# Antibody loops on a mixed charged and nonpolar site of a phosphatase domain

A surface that intersperses leucines with lysines, arginines and acidic residues sets a binder a difficult chemical problem: it must cover nonpolar carbon without stranding nearby charges away from water. The target here, a phosphotyrosine protein phosphatase I domain-containing protein, presents such a surface to an antibody Fv. All structures and effects described come from computational prediction, and no binding has been measured.

Target sequence: MKVLFICNQNQNRSKTAEELFKDRFETKSAGLYNERPVTEKELFWADAIIVMEDEQRSEIAKRFPKKYMQKRILSLGIPDIYHYNQAELIELLNSKINKLL

Starting design: VH: EVQLQQSGAELVRPGALVKLSCKASGFTITNYEIHWVKQRPEQGLELIGWILPSFGRIIYDPKFQDKASITADTSSNTAYLQLSSLTSEDTAVYYCAREDSDFSLYWGQGTTLTVSS VL: DIKMTQSPSSMSASLGESVTITCKASRDIIYVLSWYQQKPWKSPKTLIYYSSRLADGVPSRFSGSGSGQDYSLTISSLESDDTATYYCLQGFDRLSTFGSGTKLELK

Numbering is sequential along each chain and follows no antibody scheme. Each trial is made on, and compared with, the template, meaning the best design up to that point.

## The VL loops and CDR-H3

Trial 1 changes VL Y to V at position 50, and predicted binding is much weaker. In the template, this CDR-L2 tyrosine rests against target P79 and hydrogen bonds to target Y82. The variant cannot be placed reliably, so its contacts are unknown. Valine has neither a ring nor a hydroxyl, and probably cannot replace either interaction.

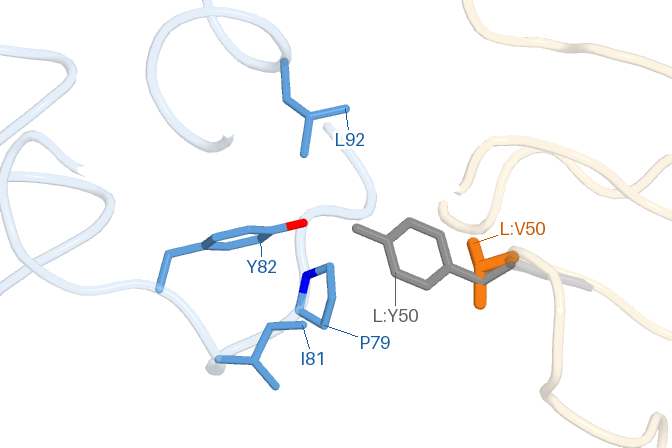
VL Y to V at position 50, overlaid on the template's pose near target P79, I81, Y82 and L92, with the old side chain gray, the new one orange and target residues blue. Dashes in these pictures mark polar contacts in a single prediction; the text counts only contacts that most of the models share.

Trial 2 changes VH D to Q at position 100, giving a better predicted binder. Neither side chain in this CDR-H3 position holds a steady target contact. The gains appear at VH N31, which adds a backbone hydrogen bond to target R57 and contact with target I73. Removing a negative charge near target D54 may help the loops settle, although no direct contact explains the result. VH Q100 enters the template.

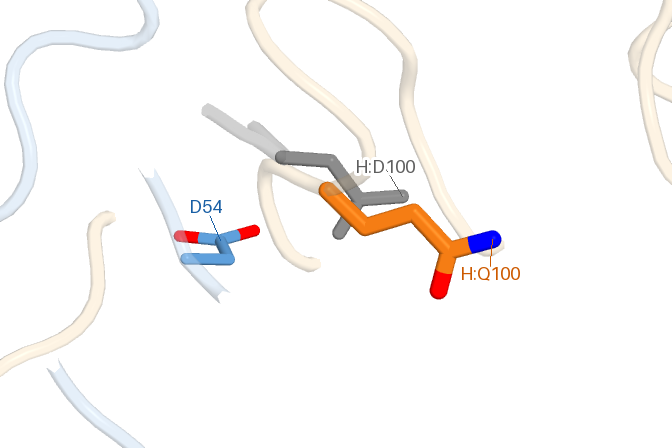
VH D to Q at position 100, with target D54.

Trial 3 combines VH L to G at position 52 with VL R to Y at position 27, Y to N at position 50 and D to E at position 93. The result is a far poorer predicted binder, with no dependable pose. In the template, VH L52 covers target L74 and L100, VL R27 forms a salt bridge with target E91, and VL Y50 engages target P79 and Y82, while VL D93 only grazes the surface. Nonpolar, ionic and hydrogen-bonded contacts are all put at risk together, so no single edit can be blamed.

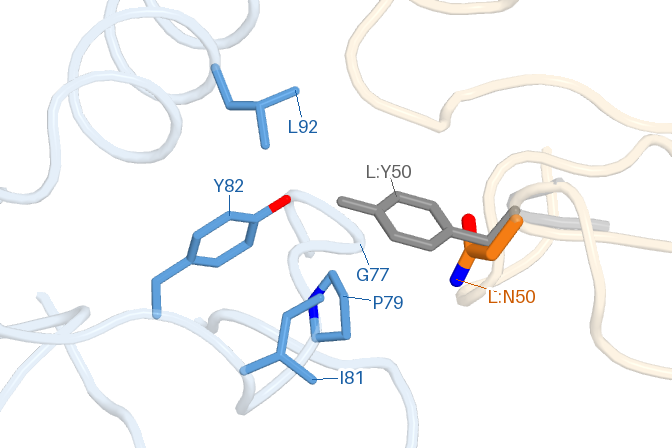
VL Y to N at position 50, overlaid on the template's pose near target G77, P79, I81, Y82 and L92.

Trial 4 changes VL D to K at position 93, and predicted binding weakens sharply. The CDR-L3 aspartate only brushes target S95 and K99, yet the lysine variant has no reliable placement. A long cationic side chain may be awkward so near target K99, but the slight original contact does not explain a loss this large.

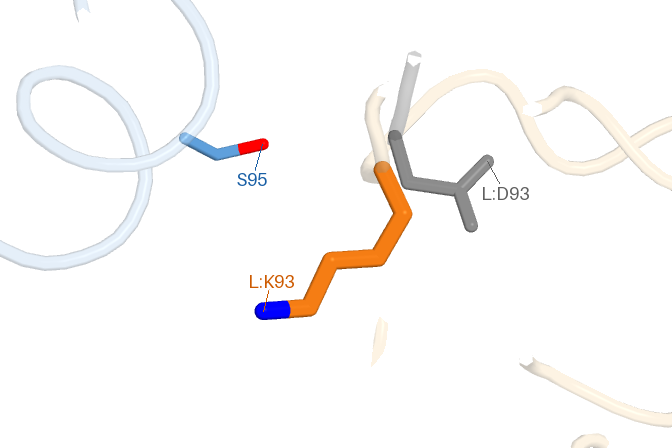
VL D to K at position 93, with target S95.

## Polar contacts across the site

In trial 5, VH N to G at position 31 makes a much poorer predicted binder. This CDR-H1 asparagine lies against target R72 and I73, hydrogen bonds to the I73 backbone, and uses its own backbone to bond to target R57. The glycine variant gives no trustworthy pose. Losing the amide and adding flexibility plausibly loosens this network.

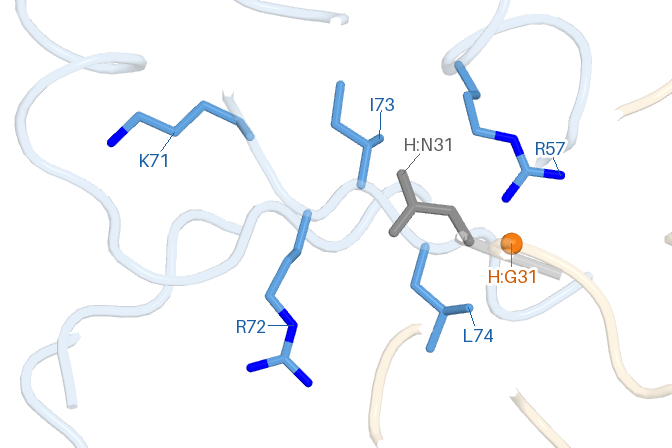
VH N to G at position 31, with target R57, K71, R72, I73 and L74.

Trial 6 changes VH E to Q at position 99, and predicted binding is far weaker. The CDR-H3 glutamate forms salt bridges with target K96 and K99, whereas the variant's placement is uncertain. Because glutamine keeps nearly the same shape, the lost negative charge is the likely cause.

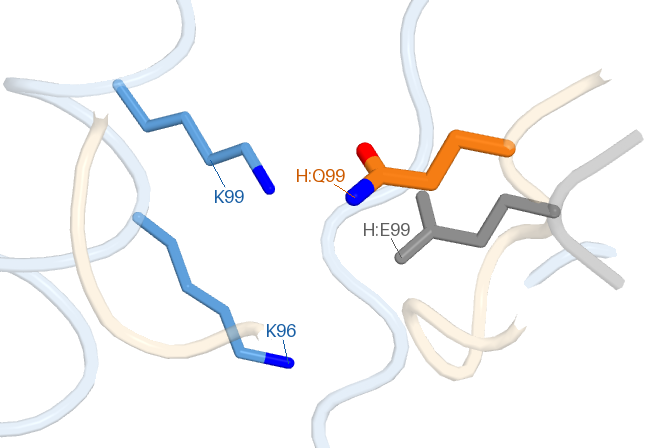
VH E to Q at position 99, with target K96 and K99.

With VL R to P at position 27, trial 7 gives a far poorer predicted binder. The template's CDR-L1 arginine pairs with target E91, and no convincing pose emerges without it. Proline removes the charge and also constrains the backbone, and either could account for the loss.

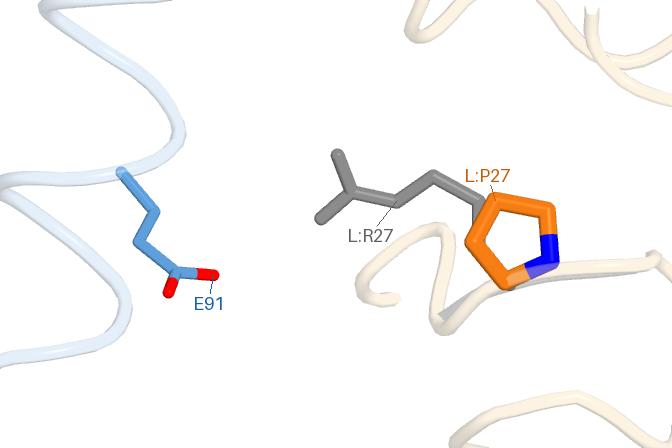
VL R to P at position 27, with target E91.

Trial 8 changes VL D to Q at position 93, and predicted binding is much weaker. The light contact with target S95 and K99 again gives way to an unresolved pose. Since glutamine is neutral, repulsion cannot be the whole explanation at this position. Lysine and glutamine both remove the acid and lengthen the side chain, and these trials do not separate the two effects.

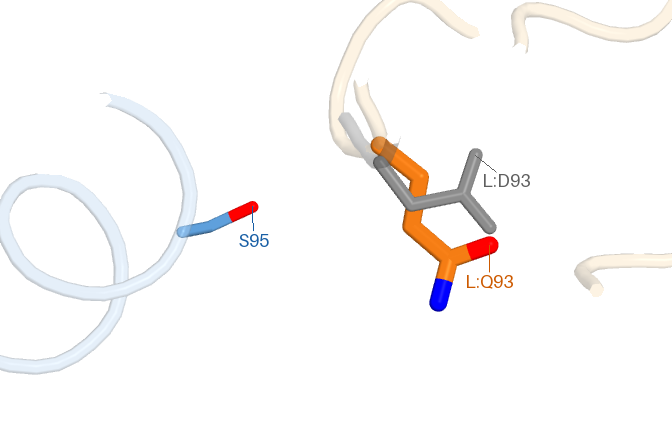
VL D to Q at position 93, overlaid on the template's pose near target S95.

## Around target G77, K96 and K99

In trial 9, VH F to N at position 103 strengthens predicted binding. The CDR-H3 phenylalanine lies against target G77 and K96, while asparagine hydrogen bonds to the G77 backbone and to K96. A small amide seems to suit these polar groups better than a ring does, even though VH E99 loses its salt bridge to target K96. VH N103 is carried forward.

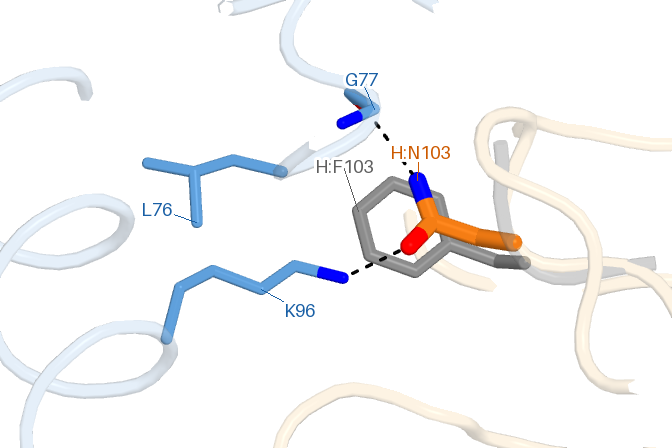
VH F to N at position 103, with target L76, G77 and K96.

Trial 10 combines VH D to G at position 102 with VL Y to N at position 31, D to S at position 93 and S to E at position 96. Together they make a better predicted binder. VH D102 only skims target G77, whereas the glycine backbone hydrogen bonds to target K96, and VH N103 gives up its bond to that lysine. VL position 96, previously without a steady contact, now forms a salt bridge with target K99.

Nearby, the VL G91 backbone gains a hydrogen bond to target K99, and VL R94 gains one to the target N98 backbone. VL N31 loses the tyrosine's faint contact with target Y82 and E88, and VL S93 just brushes target K99. The new bonds to the lysines plausibly explain the gain, but credit belongs to the set, and all four edits join the template.

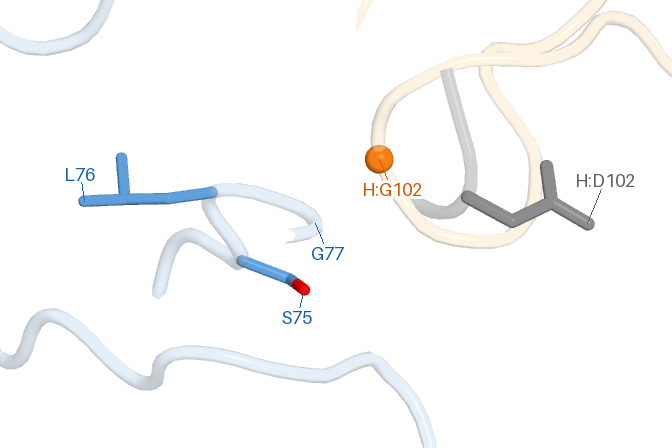
VH D to G at position 102, with target S75, L76 and G77.

## The VH side of the site and neighboring loops

Trial 11 changes VH F to K at position 55, and predicted binding falls steeply. The CDR-H2 phenylalanine spreads over target M1, A48, R72, L74 and L101. Lysine keeps contact with target R72 and L101 and hydrogen bonds to the L101 backbone, but brings a positive charge close to R72. VH N31 also loses contact with that arginine. Repulsion and reduced nonpolar coverage probably outweigh the new bond.

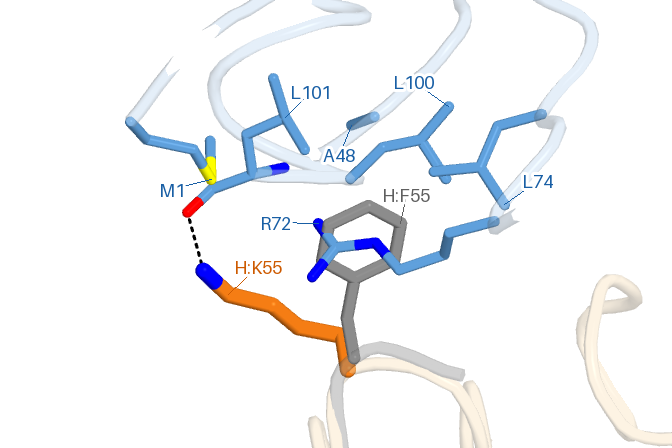
VH F to K at position 55, with target M1, A48, R72, L74, L100 and L101.

Trial 12 changes VH N to E at position 31 and N to A at position 103, along with VL V to G at position 32 and S to D at position 93. This is a much poorer predicted binder. VH E31 keeps the bond to the target I73 backbone but loses asparagine's bonds to target R57 and K71 and its close fit against R72 and I73. VH A103 and VL G32 lose marginal contacts, VL D93 remains peripheral, and VL G91 no longer bonds to target K99. VH Q100 does gain a hydrogen bond to target D54. The thinner network at VH position 31 is a plausible contributor, but is not isolated.

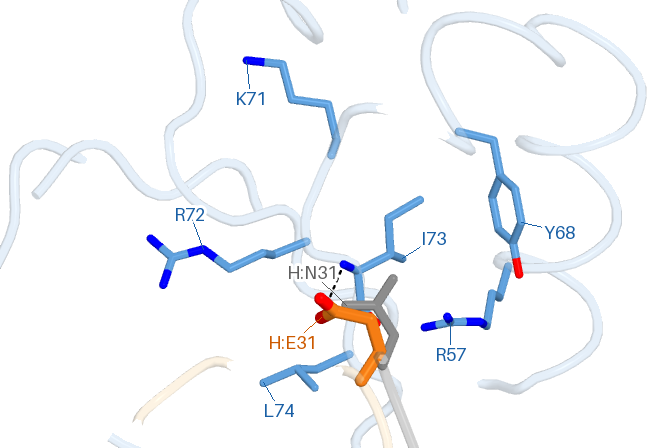
VH N to E at position 31, with target R57, Y68, K71, R72, I73 and L74.

In trial 13, VH Y to F at position 32 leaves predicted binding essentially unchanged. Both rings lie against target R57, suggesting that the hydroxyl adds little in this template. Tyrosine is retained.

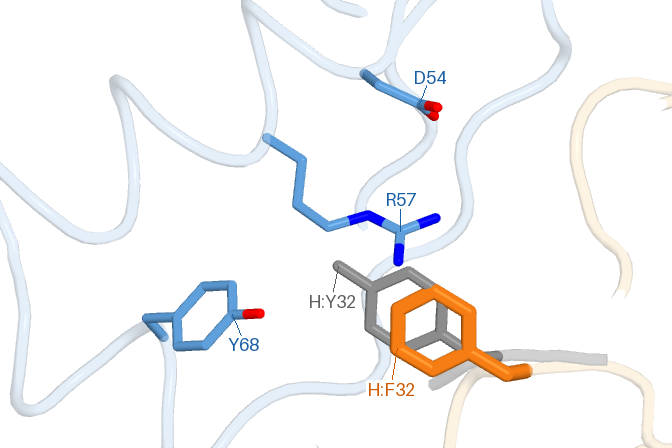
VH Y to F at position 32, with target D54, R57 and Y68.

## CDR-L3 and the flanking aromatic residues

Trial 14 changes VL E to M at position 96, and predicted binding is far weaker. Methionine makes no steady contact, and the salt bridge to target K99 disappears. So do the bond from VL G91 to target K99, the bond from VH R57 to the target N98 backbone, and the contact of VH E33 with target L100. A restored bond from VH N103 to target K96 and new contact between VL Y50 and target I81 do not compensate. This single edit suggests that the glutamate organizes the region around target K99.

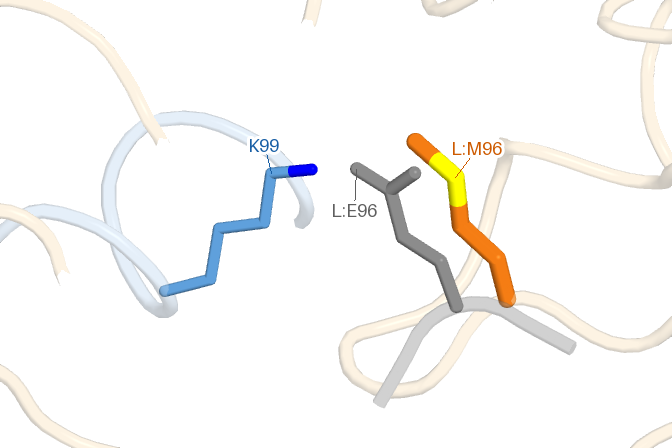
VL E to M at position 96, with target K99.

Trial 15 combines VH Y to N at position 32 and F to W at position 55 with VL Y to W at position 50 and R to Q at position 53. Predicted binding is weaker. VH N32 trades ring contact with target R57 for a hydrogen bond. VH W55 reaches target L100 and bonds to its backbone but leaves M1 and L101, while VH E33 and L52 lose contact with target L100. VL W50 keeps target P79 and adds L92 but loses the bond to Y82, and VL Q53 loses arginine's contact with target P79. Despite some new bonds elsewhere, the larger rings may disturb the existing fit, though the four effects cannot be separated.

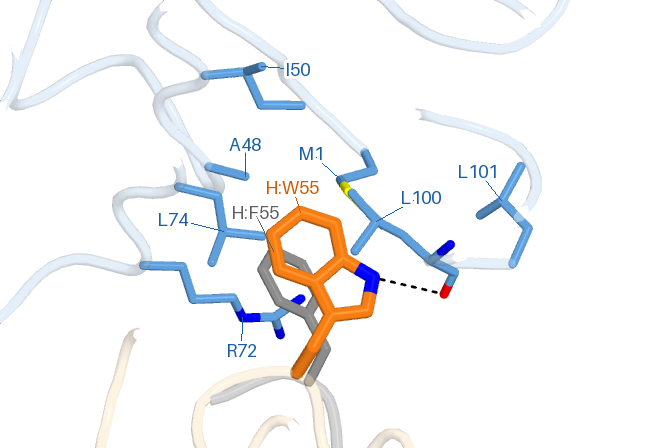
VH F to W at position 55, with target M1, A48, I50, R72, L74, L100 and L101.

Trial 16 changes VL S to T at position 93, with little effect on predicted binding. Both residues only graze target K99, and serine stays in the template. Tolerance of these small neutral residues suggests that length, more than loss of the acid, troubled lysine and glutamine, although those were tried on an earlier template.

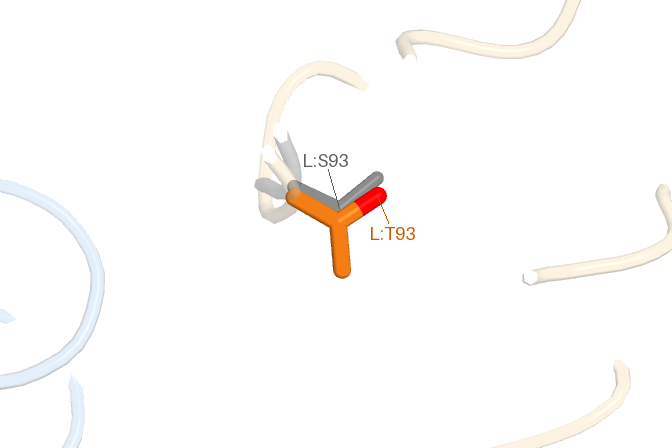
VL S to T at position 93, with no target residue close enough to be drawn.

In trial 17, VL R to W at position 94 yields a far poorer predicted binder. Tryptophan still lies against target K99 but lacks arginine's hydrogen bond to the target N98 backbone. VL G91 loses its bond to target K99, and VH E33 and L52 lose contact with target L100. The rigid ring probably fits this corner less well than a flexible hydrogen-bond donor.

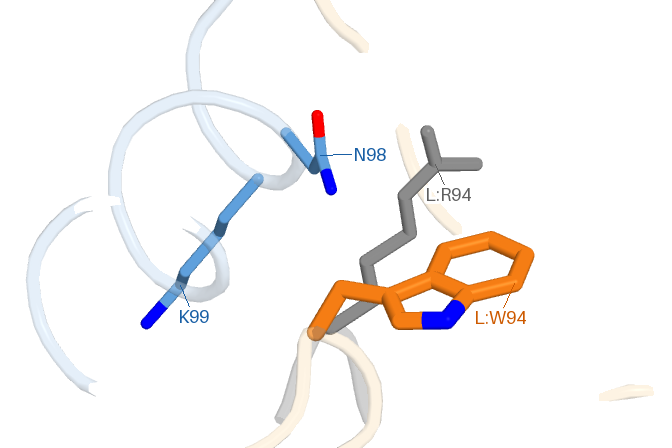
VL R to W at position 94, with target N98 and K99.

## The interface as a whole

The best design is the template from trial 10, a far better predicted binder than the start, with a confidently modelled interface. It carries VH Q100, G102 and N103 and VL N31, S93 and E96.

Final design: VH: EVQLQQSGAELVRPGALVKLSCKASGFTITNYEIHWVKQRPEQGLELIGWILPSFGRIIYDPKFQDKASITADTSSNTAYLQLSSLTSEDTAVYYCAREQSGNSLYWGQGTTLTVSS VL: DIKMTQSPSSMSASLGESVTITCKASRDIINVLSWYQQKPWKSPKTLIYYSSRLADGVPSRFSGSGSGQDYSLTISSLESDDTATYYCLQGFSRLETFGSGTKLELK

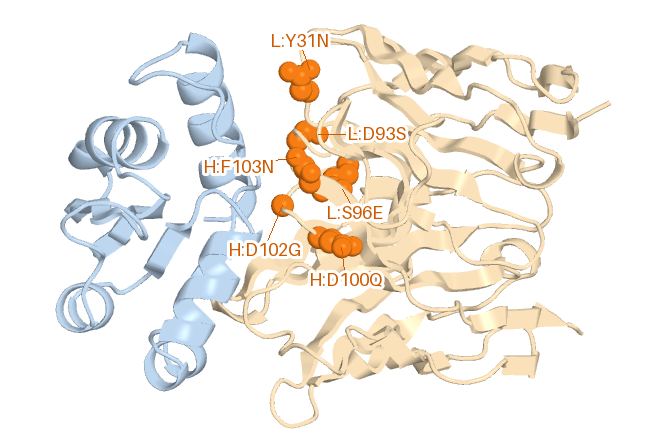
The final complex, with the target pale blue, the binder pale orange and side chains that differ from the start as orange spheres.

The predictions favor a binder that meets the target's lysines with acids and backbone hydrogen bonds. VL E96 and G91 engage target K99, VH G102 bonds to target K96, and VL R94 reaches the adjacent N98 backbone. The charge of VH E99 matters in an earlier template, although its salt bridges do not persist in the final model. Elsewhere in CDR-H3, neutral amides are favored at VH positions 100 and 103.

Around this center, the models favor nonpolar VH L52 and F55 over the patch containing target L74, asparagine at VH position 31 against the target backbone, and tyrosine or phenylalanine at VH position 32. Tyrosine at VL position 50 suits target P79 and Y82, and arginine at VL position 27 complements target E91, with VL I30 and F92 covering target L92 nearby. The predictions argue against a positive charge beside target R72, neutralizing the acids that face the lysines, long side chains at VL position 93, and a bulky ring at VL position 94.